A binder for this site on emfourin, a protealysin inhibitor from Arthrobacter, faces a mixed surface. Greasy side chains lie among charged ones across helix, strand and loop, and any polar group that loses its water needs a new partner. All structures and binding effects here, however believable, are computed rather than measured.

Target sequence: MKLTVRIGGGFAGVVSVIAVDSTILPVAQAQALAAEVDRAQLRSIEPPAAAQRRPDAQLYEVLLQDGEKRFKLHFTDESIPADVEKLVHWMRQCPDRQESLEA

Starting nanobody: EVQLVESGGGLVQAGGFLRLSCELRGSTFSNHLMAWFRQAPGKEREFVAGMLGNSVAAEFVKGRFTISRDNAKSTVYLQMSSLKPEDTAIYFCARERGTGLLILGRSGFYWGRGTQVTVSS

Co-folded model of the target and the binder:
Amino acid sequence: MKLTVRIGGGFAGVVSVIAVDSTILPVAQAQALAAEVDRAQLRSIEPPAAAQRRPDAQLYEVLLQDGEKRFKLHFTDESIPADVEKLVHWMRQCPDRQESLEA
Amino acid sequence: EVQLVESGGGLVQAGGFLRLSCELRGSTFSNHLMAWFRQAPGKEREFVAGMLGNSVAAEFVKGRFTISRDNAKSTVYLQMSSLKPEDTAIYFCARERGTGLLILGRSGFYWGRGTQVTVSS
Repeated sequence: MKLTVRIGGGFAGVVSVIAVDSTILPVAQAQALAAEVDRAQLRSIEPPAAAQRRPDAQLYEVLLQDGEKRFKLHFTDESIPADVEKLVHWMRQCPDRQESLEA
Repeated sequence: EVQLVESGGGLVQAGGFLRLSCELRGSTFSNHLMAWFRQAPGKEREFVAGMLGNSVAAEFVKGRFTISRDNAKSTVYLQMSSLKPEDTAIYFCARERGTGLLILGRSGFYWGRGTQVTVSS
């Protein structure tokens, strides 16, 4: 499985992209990714009602690719669930994460 | 503690060039988002260029400003060319805090004190 989070807003014109791909991880870390995804309940989260309201809101796009299945969710800094924040935090501490910028 | 020390600012005529430097002291350099921001009087601080594995620049400076780094010197550079009067600002070096959630707002970075760039017509 591959989990990708795009983080934008705040300062206009920059997006940070974080990805963790279990196909290139050691077995233990691949299992950890699966456990963190389950803990965040990504497959069952209902999308938030309203999208971005503030021009400076931090924006999150969460994409889970699990075989042929894809789950895409959008949040703001005001709508992101605590368990999804914890998932993003875990991703940023993962040694084998892929990080990049888009302008 | 993390310190960012900018240098290389000054007065230059339009069409000129400058190279800004930012030395990181007191922490690790690699695998953190490094960025340049600028703030003109009465305006909000805005992203100019950044690097994290790759490098990007804001559209208003695309083709004119280039970010680079020298890991051995723990230094990030901003090469500025084809300077315009609207580029006049205080330029800030920034490093993301890297302590958990990535916060792309002002509180998500360590900031330098800034270096003044003034472009005269």

Numbering runs sequentially along each chain, not by an antibody scheme. Each candidate carries substitutions in the incumbent, the best binder so far.

## Candidate 1: L101K and L104S

In the binder's CDR3, L101 rests on target E85 and V88, while L104 covers target I7 and G8 and hydrogen-bonds to Q58 through its backbone. With both substitutions, the binder is predicted to hold less firmly. No reliable pose emerges, but losing two greasy side chains is a plausible cause.

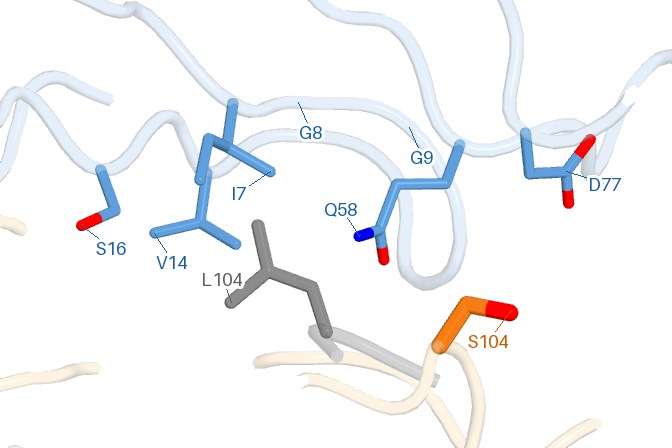
L104S overlaid on the earlier pose near target I7, G8 and Q58, with the old side chain gray, the new orange and the target blue. The close-ups each come from a single predicted structure, whose polar contacts are dashed; the text goes by what most predictions agree on, which may be fewer bonds.

## Candidate 2: G100S and L104E

Binder G100 makes a backbone hydrogen bond to target R92, and L104 lies against target I7. Predicted binding deteriorates sharply. The pose is uncertain; a carboxylate may suit the nonpolar patch poorly, though the serine could also contribute.

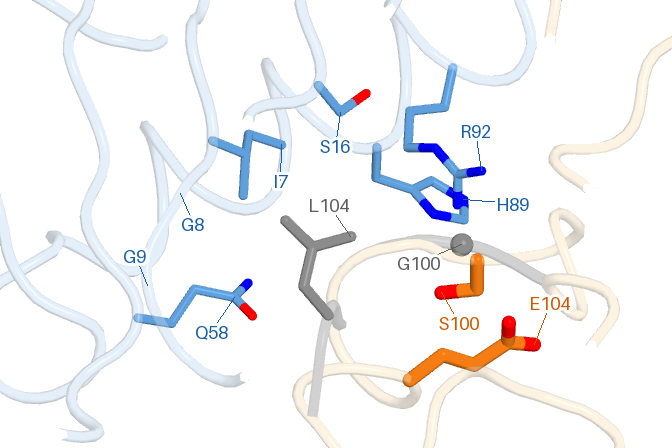
G100S and L104E overlaid on the earlier pose near target I7, Q58 and R92.

## Candidate 3: L52R

CDR2 residue L52 leans on target E99 and L101. For this variant, modelled binding strength persists, and the incumbent stays. Arginine keeps both contacts, adding a salt bridge to E99 and a hydrogen bond to target S16. Repulsion from nearby target R92 may cancel those gains.

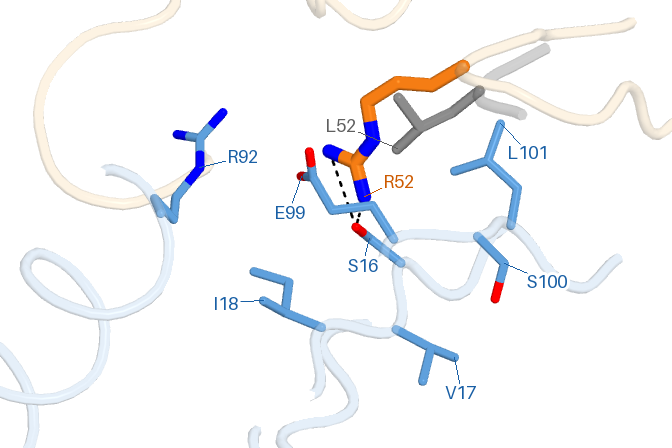
L52R among target S16, R92, E99 and L101.

## Candidate 4: G50F

G50, in CDR2, only grazes target L101. After the substitution, the binder is expected to bind far more loosely. No dependable pose results, perhaps because there is no room for a ring here.

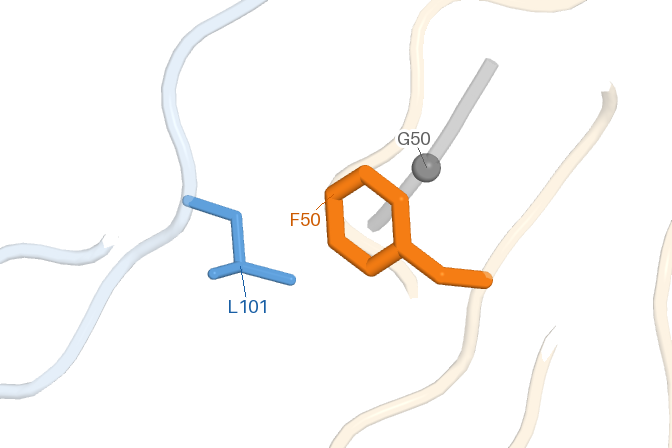
G50F beside target L101.

## Candidate 5: L52Q and L104V

These binder leucines contact target E99 and L101, and target I7 and G8, respectively. Replacing them leaves the predicted hold looser. The placement is unresolved. Valine is nonpolar but may lack leucine's reach, although its effect cannot be separated from glutamine's.

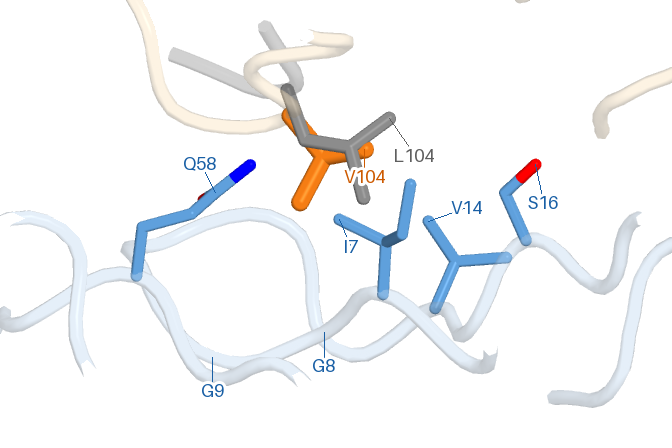
L104V near target I7, G8 and V14.

## Candidate 6: E96R

CDR3 residue E96 forms a salt bridge with target R92. Against the incumbent, the variant binds much more weakly in the prediction. No pose is trustworthy, but the reversal presumably turns attraction into repulsion.

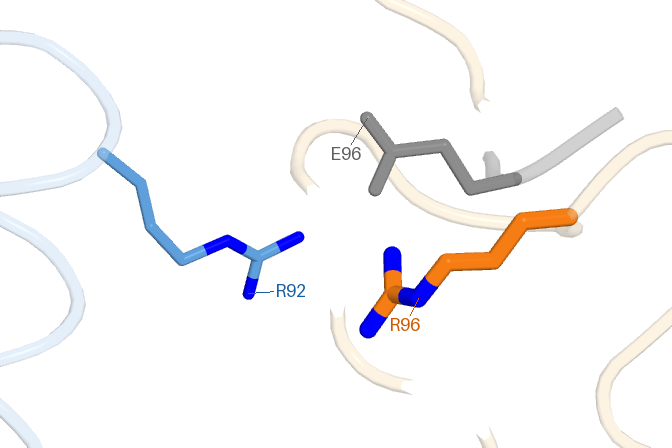
E96R beside target R92.

## Candidate 7: G100Q and F109P

The backbone of binder G100 bonds to target R92, while CDR3 residue F109 has no lasting target contact. With this pair, the modelled grip is less firm and the pose unsettled. Either adding a side chain at the glycine or introducing proline could distort the loop.

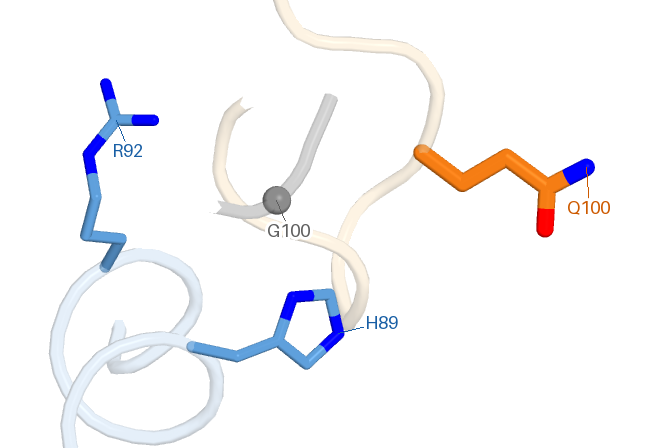
G100Q overlaid on the earlier pose near target H89 and R92.

## Candidate 8: L52P and N54F

In CDR2, L52 touches target E99 and L101, and N54 hydrogen-bonds to the backbone of that same L101. Computed binding deteriorates greatly, with no convincing pose. Phenylalanine's side chain cannot make that bond, and proline may bend the loop.

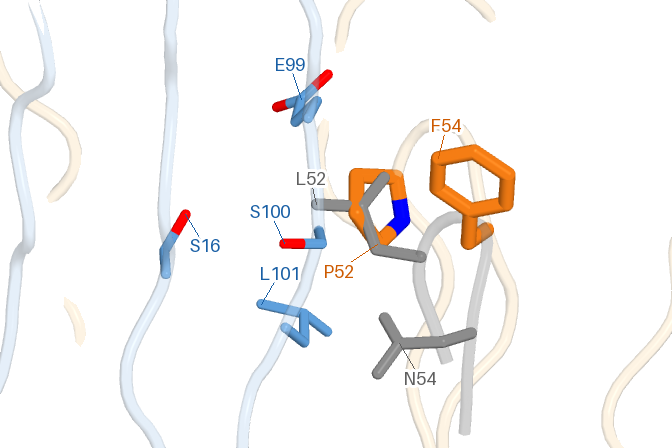
L52P and N54F near target E99, S100 and L101.

## Candidate 9: L104P

This time binder L104, with its contacts to target I7, G8 and Q58, changes alone. Predicted binding strength shrinks. The pose is unclear, but proline lacks both leucine's reach and a backbone NH. Every replacement so far is consistent with leucine fitting this spot well.

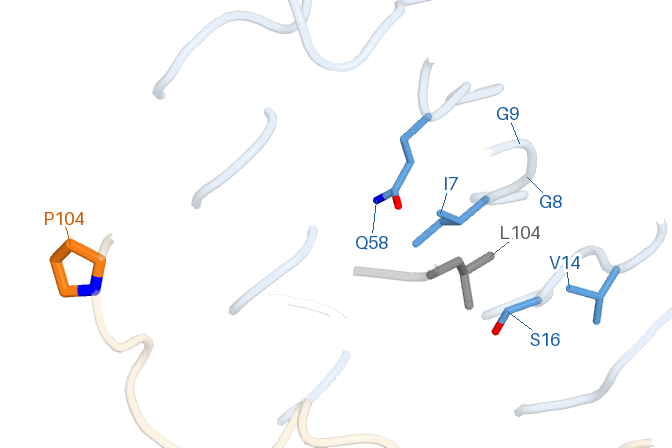
L104P overlaid on the earlier pose near target I7, G8 and Q58.

## Candidate 10: E96P and G105R

Binder E96 pairs with target R92, and G105 in CDR3 brushes target F11 and Q58. After these substitutions, the model suggests looser binding, without a secure pose. Losing the acid could explain it, as with E96R, but the added arginine may matter too.

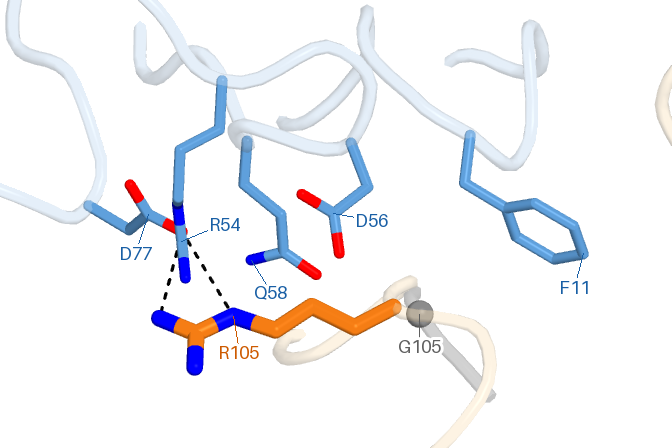
G105R near target F11, R54, D56 and Q58.

## Candidate 11: L101I and I103V

Binder L101 sits on target E85 and V88, while I103 hardly reaches target Q58. The pair leaves the predicted hold tighter, and this candidate becomes the incumbent.

I101 keeps the old contacts and adds target Y60 and H89, while V103 stays peripheral. Binder G100 loses its bond to target R92, and binder L102 its packing on target I7 and R92. Branched isoleucine may fit the helix face better, though neither substitution is tested alone.

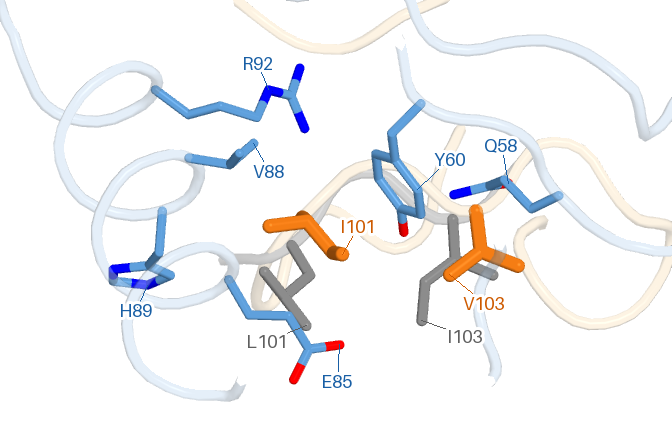
L101I and I103V near target Q58, Y60, E85, V88 and H89.

## Candidate 12: L102V and R106P

In the incumbent's CDR3, L102 bonds through its backbone to target Q58, and R106 skims target F11. The variant is computed to bind far more weakly.

Yet V102 keeps the bond and touches target I7 and R92, P106 meets F11, and binder G100 regains its bond. Binder F109, which packs on F11 in the incumbent, loses that contact. Proline may rearrange the loop, but the contacts hardly explain so large a drop.

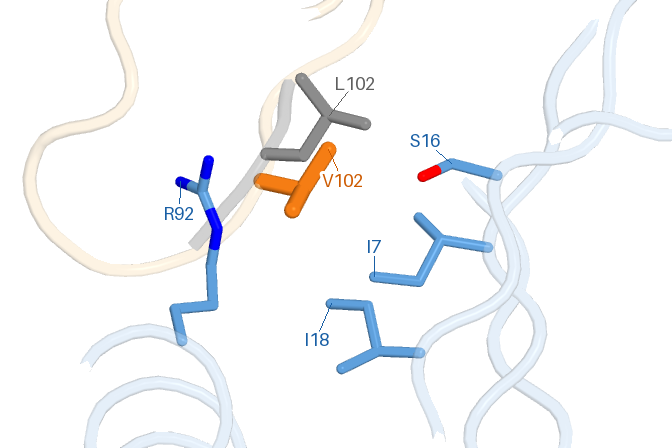
L102V near target I7, S16 and R92.

## Candidate 13: G53N and L102I

CDR2 residue G53 lightly touches target E99, and binder L102 has its backbone bond to target Q58. With both changed, the binder is predicted to hold about as firmly, so the incumbent stays.

N53 hydrogen-bonds to the E99 backbone, I102 keeps the Q58 bond and packs on target I7 and S16, and binder G100 bonds to R92 again. These additions may merely repay costs in strain or lost hydration.

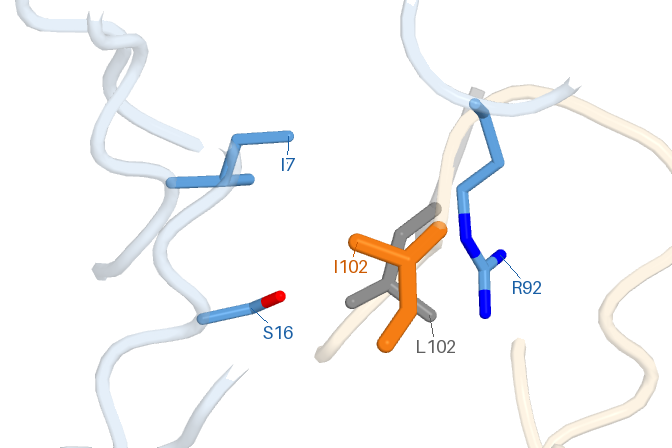
L102I near target I7, S16 and R92.

## Candidate 14: H32K

H32, in CDR1, makes no consistent contact with the target. Predicted binding improves, and K32 joins I101 and V103 in the new incumbent.

Lysine lies near target R92, a like charge, so its own contact does not explain the gain. The effect may be indirect: binder F47 reaches target A103 and binder G100 recovers its bond to R92, although binder L104 leaves target G8.

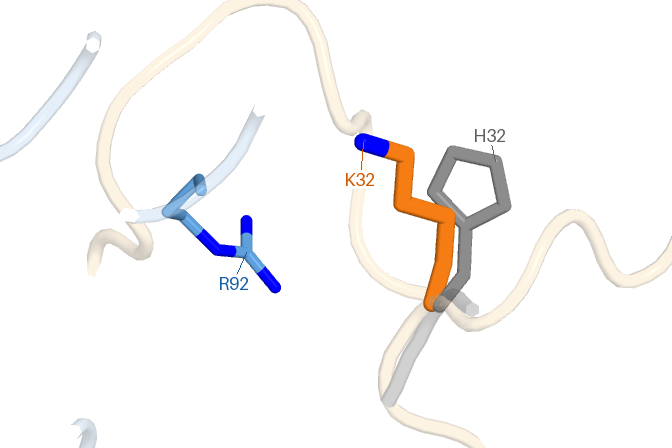
H32K near target R92.

## Candidate 15: G50F and F109L

Binder G50 scarcely meets target L101, while binder F109 lies against target F11. Modelled binding strength shrinks steeply, and no credible pose appears. G50F alone was similarly costly in the starting design, so crowding may suffice as an explanation, leaving the effect of F109L unknown.

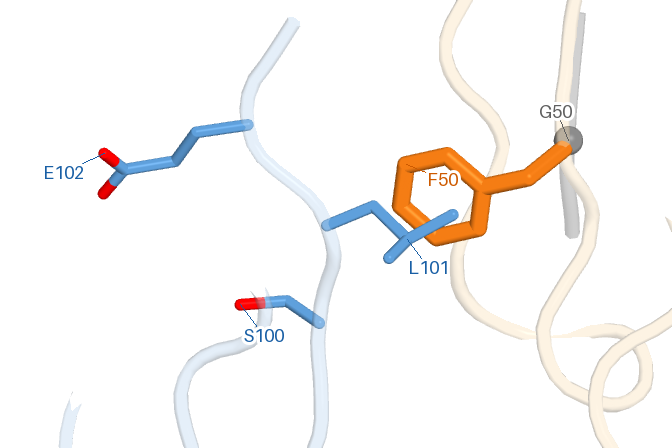
G50F overlaid on the earlier pose near target S100, L101 and E102.

## Candidate 16: G53A

Binder G53 sits just within reach of target E99. After this substitution, binding is expected to be far looser.

A53 still only grazes E99. Binder F47 loses target A103, and binder L104 trades target V14 for G8. Since the larger asparagine was tolerated alongside L102I, bulk alone is an unlikely cause. Alanine may disturb the loop without a compensating hydrogen bond.

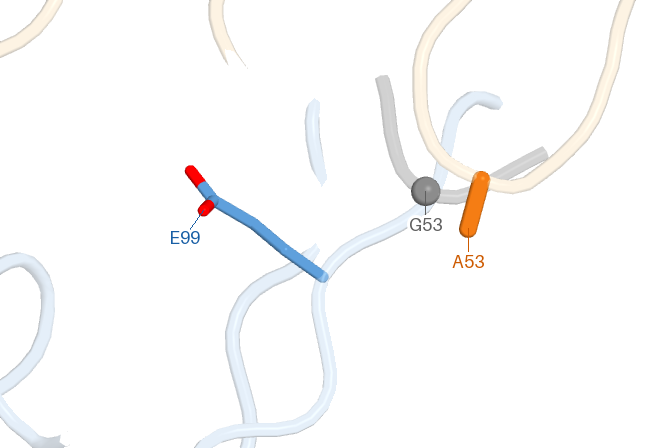
G53A beside target E99.

## What the predictions favor

The best design overall is candidate 14, carrying H32K, L101I and I103V. It is predicted to bind far better than the start, with moderate confidence in its interface.

Final sequence: EVQLVESGGGLVQAGGFLRLSCELRGSTFSNKLMAWFRQAPGKEREFVAGMLGNSVAAEFVKGRFTISRDNAKSTVYLQMSSLKPEDTAIYFCARERGTGILVLGRSGFYWGRGTQVTVSS

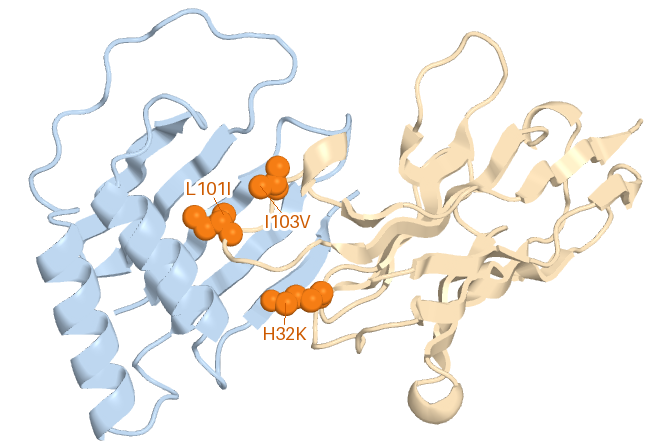
The final complex, target pale blue and binder pale orange, with side chains changed from the start as orange spheres.

The predictions favor nonpolar CDR3 side chains: isoleucine at binder 101 against target E85, V88 and H89, and leucine at 104 against target I7 and V14. Binder F37, F109 and W111 surround target F11 with aromatic rings, while L33, L52 and V56 cover target L101.

The favored polar contacts are an acid at binder 96 facing target R92, N54 bonding to the target L101 backbone, and CDR3 backbone bonds to target F11, Q58 and R92. Lysine is preferred to histidine at binder 32, for unclear reasons.

The changes to avoid, on these predictions, are bulk at binder 50, alanine at 53, a positive charge at 96 and replacement of L104. Every candidate with a new proline also fares worse, and extra contacts alone do not assure a better design.